Student: The target is an HNH endonuclease from Streptomyces, possibly just one domain of it, and the binder is an 85-residue minibinder.

Target sequence: MTAAAELLAPGGECAVCKEHADERVLVSLVEVGSGPGHSVHGCLPCARRRAASQFAPSWLAEDLAVIDAERGGTDS

Starting binder: SLEDKLIKILRDIGKNENLGLLYKNDMIAILKGLSSKERAKAIREALKDLSVDQILIIVDFIQANREEFNAPQVNKTIAEVLKAQ

Predicted starting complex, target first:
Amino acid sequence: MTAAAELLAPGGECAVCKEHADERVLVSLVEVGSGPGHSVHGCLPCARRRAASQFAPSWLAEDLAVIDAERGGTDS
Amino acid sequence: SLEDKLIKILRDIGKNENLGLLYKNDMIAILKGLSSKERAKAIREALKDLSVDQILIIVDFIQANREEFNAPQVNKTIAEVLKAQ
């Protein structure tokens, strides 16, 4: 299993744009100490837009960089 | 009220994230006057009638300042709002 494969979620509805995506990534994570938190998944275009945001968590850009390095950023 | 001030600041940030740094000290001062329950109530109200993008900007701001918000009830409220989207 590759590092990118561990970061990618199955396809489904992007929580941000509400459109279907063939693959998604975590775009927000809220942890609740005494119970289950909530994970928000979005398509790669939405995730990239969010990663550029001033308050975006640093892990989002890092996750996208791992995916890019293993898929499109290193060659075909 | 302090709740109303917090609501307005958060909604303004959701509509323009650049206001987050401008309002940071005011937000900290307001939070010192609010209980965890009051903070959670204000956050739930602030997130009404906003787009998912705007909601996530506010959530990111809150999580970037989690030490100042310092409340399990805040995180629970955020999770509930996001689940409803």

What is the site like?

Tutor: The target offers strands carrying V30, H38 and V40, a helix with the positively charged R49 and R50, and a loop bearing S53, Q54 and the aromatic F55. All the structures and binding effects here are computed rather than measured, so they may be mistaken.

Student: Binder L56, in helix 4, rests against target R50. What does L56A do?

Tutor: Predicted binding is greatly reduced, and the mutant cannot be placed reliably on the target. Alanine is probably too short to replace leucine's packing against the arginine side chain.

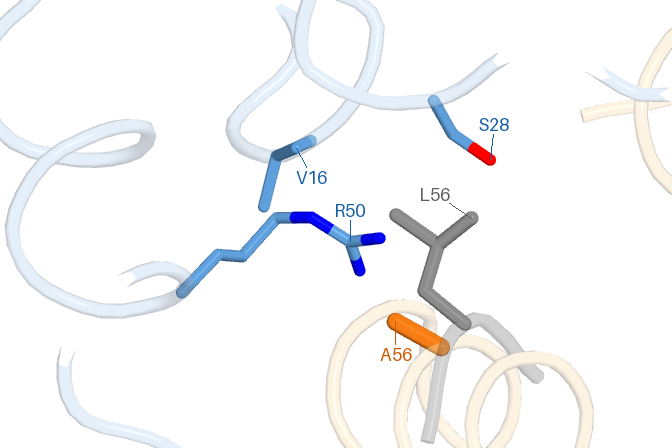
Binder edit L56A near target V16, S28 and R50, with the old side chain gray, the new one orange and target residues blue. Throughout, dashed lines are the polar contacts of just the one model drawn; the text goes by what most predictions agree on, which may be fewer bonds.

Student: Binder Q63, also in helix 4, hydrogen-bonds to the backbone of target L29. What about Q63L?

Tutor: Predicted binding is essentially unchanged, so Q63 stays. Leucine gives up the hydrogen bond and only grazes target L29 and V30. Either the bond matters little at this stage or a little nonpolar contact offsets its loss.

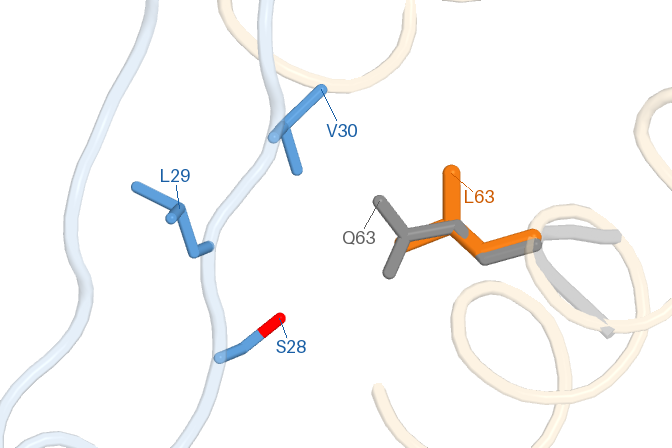
Binder edit Q63L beside target S28, L29 and V30.

Student: Back at binder L56, which lies against target R50, how does L56E fare?

Tutor: There is a large reduction in predicted binding, with no dependable bound arrangement. Glutamate could in principle pair with arginine, but together with the alanine mutant, this suggests a need for nonpolar bulk.

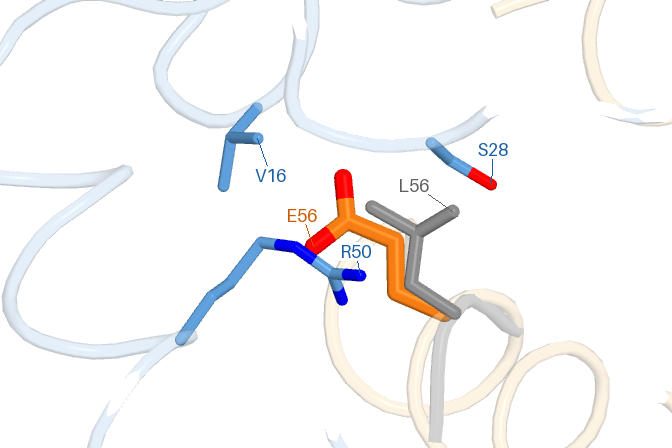
Binder edit L56E laid onto the earlier design's pose, with target V16, S28 and R50.

Student: Binder D60, in helix 4, forms a salt bridge with target R50 and touches F55. What happens with D60E?

Tutor: Predicted binding is improved, and this mutant becomes the working design. Glutamate keeps those contacts and adds a hydrogen bond to target S53, plausibly because its extra methylene gives it more reach.

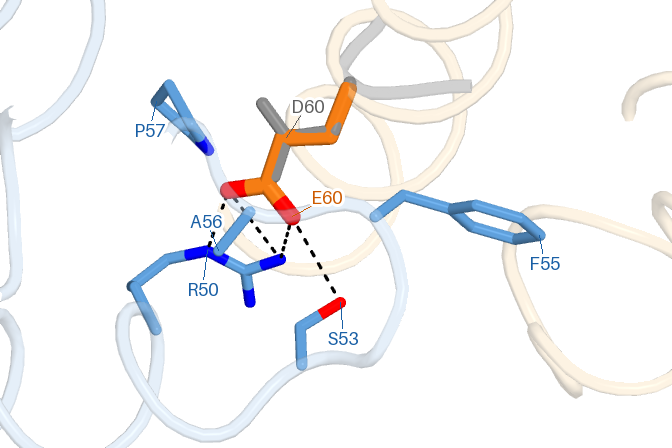
Binder edit D60E among target R50, S53 and F55.

Student: In helix 5, binder K83 leans on target H38. And K83Y?

Tutor: It reduces predicted binding. Tyrosine still meets target H38, while contacts elsewhere are both gained and lost, leaving no clear cause.

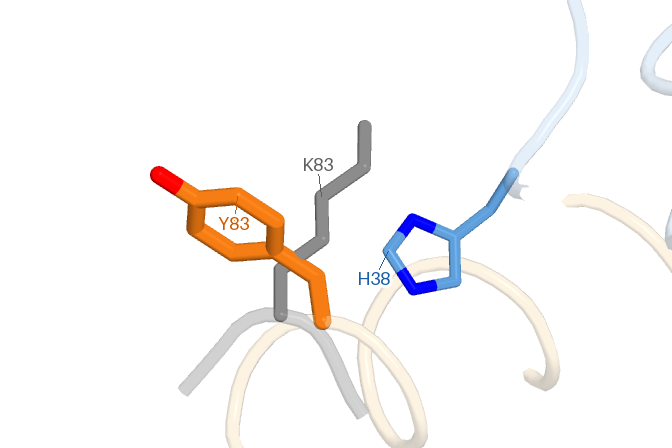
Binder edit K83Y next to target H38.

Student: Binder G20, in helix 2, has no lasting contact with the target. What comes of G20A?

Tutor: Predicted binding improves, so A20 joins E60 in the working design. The new methyl group sits against target F55, and binder E17 and Q85 gain hydrogen bonds. Alanine probably fills space beside the ring, and it may also steady the helix.

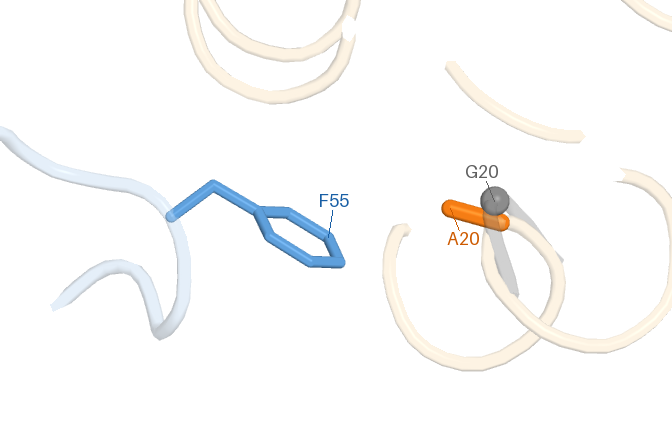
Binder edit G20A next to target F55.

Student: Binder L56 now contacts target V40 as well as R50. What does L56E do in this setting?

Tutor: Again predicted binding is sharply reduced, and no trustworthy placement emerges. Burying a charge beside target V40 would likely cost more than pairing with arginine could repay.

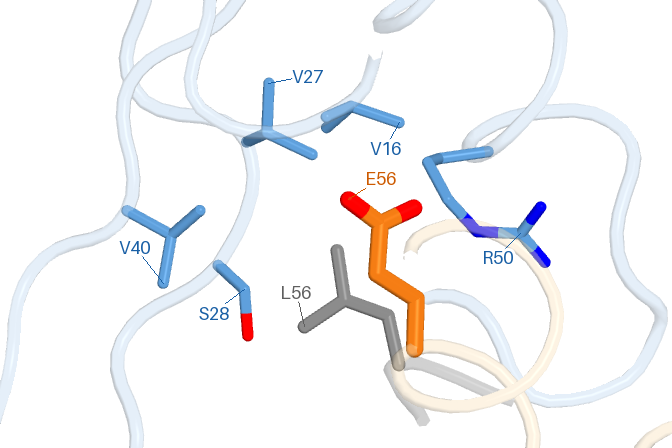
Binder edit L56E laid onto the earlier design's pose, with target V16, V40 and R50.

Student: Binder Q63 now hydrogen-bonds to the backbone of target L29 and E31. How about Q63N?

Tutor: Predicted binding is reduced. Asparagine merely brushes target L29, its amide apparently too short to make those bonds. Leucine's tolerance earlier may reflect its greasier side chain, or a design with no bond to target E31 to lose.

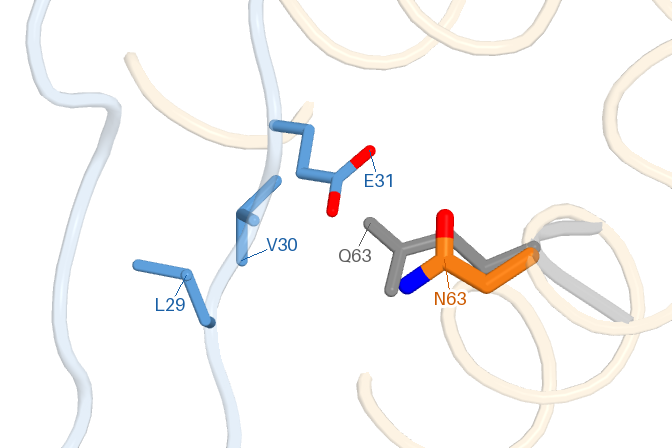
Binder edit Q63N beside target L29, V30 and E31.

Student: Binder D53, in helix 4, touches target V16 and forms salt bridges with R49 and R50. What follows from D53Q?

Tutor: This mutant has reduced predicted binding. Neutral glutamine loses the salt bridges and only skims target V16 and R50, which suggests that negative charge matters here.

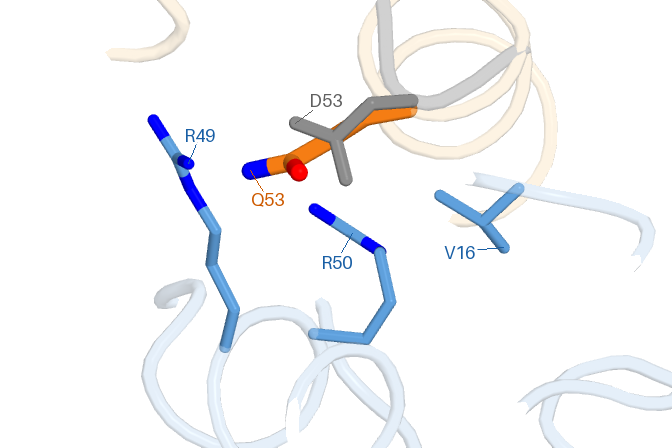
Binder edit D53Q facing target V16, R49 and R50.

Student: Q85, at the binder's C terminus, makes a backbone hydrogen bond to target K18. What does Q85I do?

Tutor: Predicted binding is strongly reduced. The bond disappears, and isoleucine makes only glancing contact with target A15 and K18. Its branched, nonpolar side chain may sit poorly at this chain end.

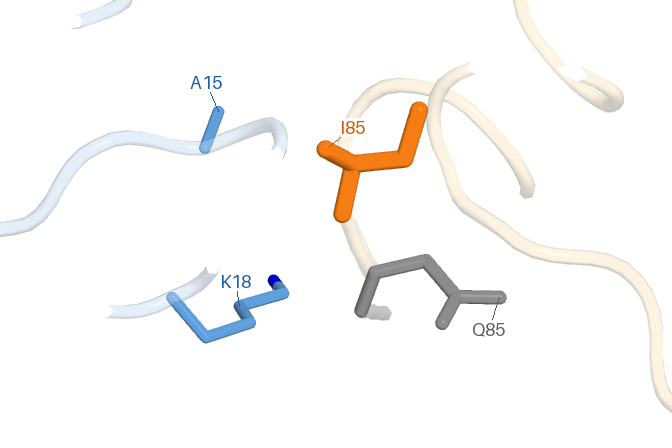
Binder edit Q85I near target A15 and K18.

Student: Binder L82, in helix 5, sits against target H38. What about L82F?

Tutor: It greatly reduces predicted binding. Phenylalanine reaches target V30 as well as H38, but binder K83 loses its contact with H38, and binder E60 and Q85 lose hydrogen bonds. The larger ring may push its neighbours out of position.

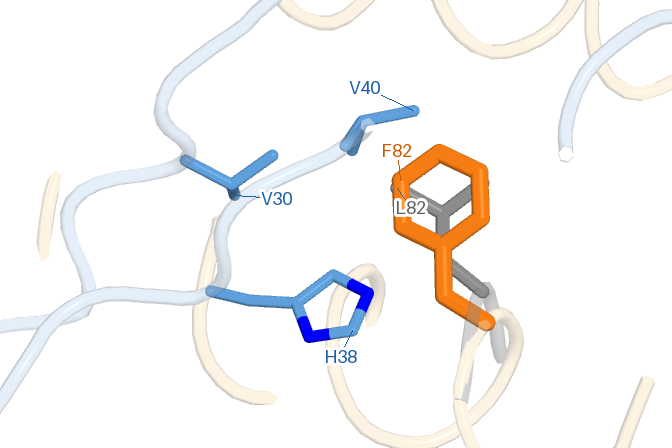
Binder edit L82F among target V30, H38 and V40.

Student: Returning to binder Q85 and its backbone bond to target K18, how does Q85W fare?

Tutor: Predicted binding is much reduced. That bond survives, although binder E60 loses its bond to target S53. With isoleucine also disfavored, hydrophobic side chains may not suit this terminus, but the contacts do not fully explain it.

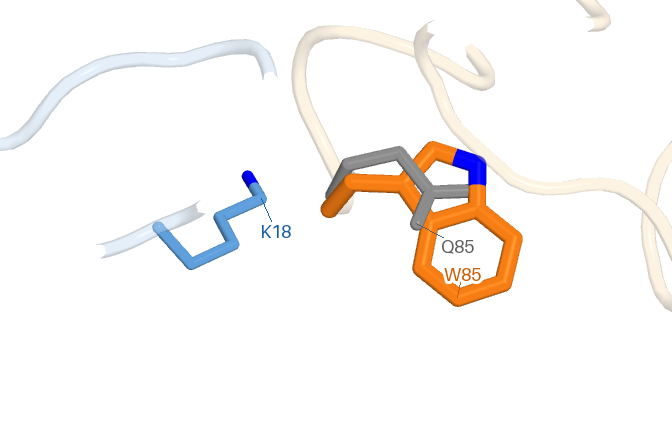
Binder edit Q85W next to target K18.

Student: Binder F61, in helix 4, lies against target F55. What is the effect of F61V?

Tutor: The reduction in predicted binding is large. Valine still touches target F55, but probably cannot match the broad surface of an aromatic ring.

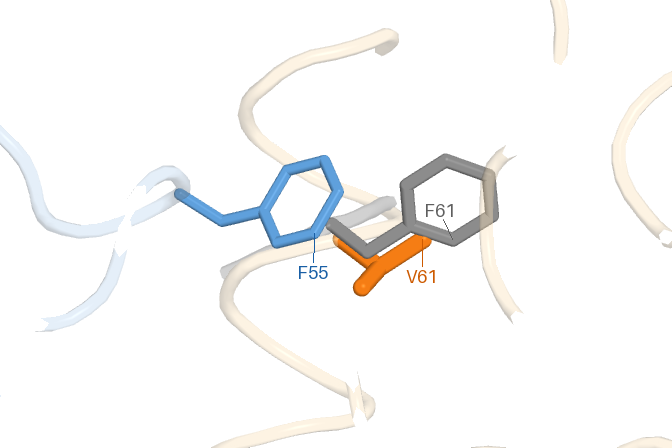
Binder edit F61V beside target F55.

Student: Binder E17, in helix 2, lies along target S53, Q54 and F55, hydrogen-bonding to S53 and the Q54 backbone. And E17K?

Tutor: Predicted binding is severely reduced, and the binder's position becomes uncertain. Lysine cannot accept hydrogen bonds as glutamate does, and target R49 and R50 may repel its positive charge.

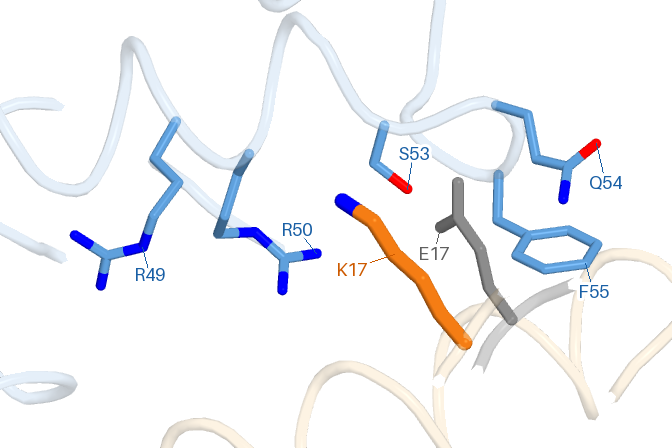
Binder edit E17K with target R49, R50, S53, Q54 and F55.

Student: Binder A71, in a loop, just brushes target E31. What happens with A71M?

Tutor: Predicted binding is improved, and the edit enters the working design. Methionine itself makes no persistent target contact. Binder K76 and A79 gain contacts with target V32 and V30, respectively, while binder E60 trades its bonds to target R50 and S53 for a hydrogen bond to S28. The benefit may come indirectly from a shift in how the binder sits.

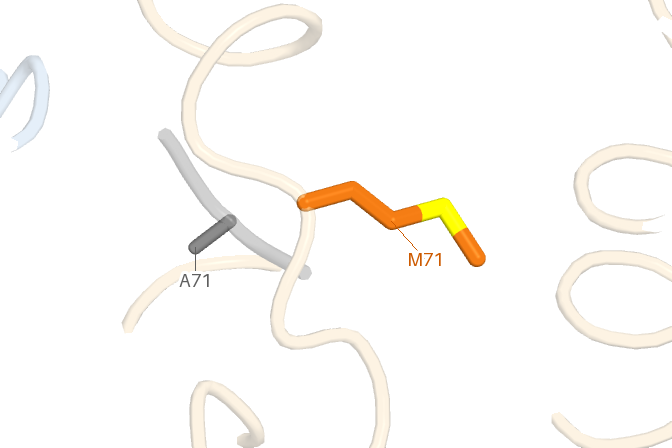
Binder edit A71M, with no target residue close enough to be drawn.

Student: Binder L21, in helix 2, touches target F55. What does L21F do?

Tutor: It leaves predicted binding reduced. Phenylalanine still meets target F55, and the contacts offer no clear explanation.

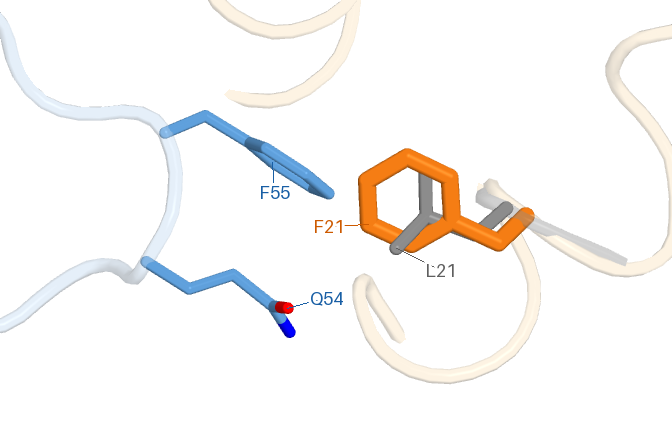
Binder edit L21F near target Q54 and F55.

Student: Which design comes out best overall?

Tutor: The working design carrying D60E, G20A and A71M. Its predicted binding is greatly improved over the start, and its interface is modelled with confidence.

Final binder: SLEDKLIKILRDIGKNENLALLYKNDMIAILKGLSSKERAKAIREALKDLSVDQILIIVEFIQANREEFNMPQVNKTIAEVLKAQ

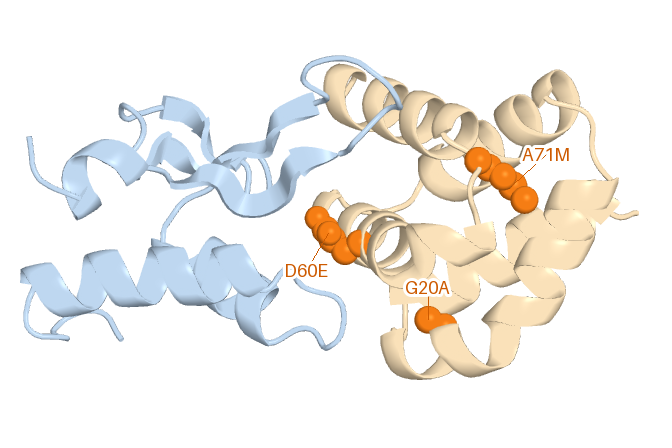
The final complex, with the target pale blue, the binder pale orange and the side chains changed by D60E, G20A and A71M as orange spheres.

Student: So what does this target want from a binder?

Tutor: The predictions favor surrounding target F55 with nonpolar side chains of particular sizes: the binder's small A20, aliphatic L21 and aromatic F61. They also favor leucine at binder position 56, against target V40 and R50, and at 82, against target H38.

Around these, they favor acidic binder residues: D53 for target R49 and R50, E17 for target S53 and Q54, and glutamate over aspartate at 60. Binder Q63 has the length to reach the target backbone, though leucine is tolerated in the starting design. Methionine is preferred to alanine at binder position 71, apparently for indirect reasons.

On the binder, the predictions argue against shrinking or charging L56, shrinking F61, reversing the charge of E17, neutralizing D53 or shortening Q63. They also disfavor the aromatic replacements at 21, 82 and 83, and bulky hydrophobic residues in place of Q85.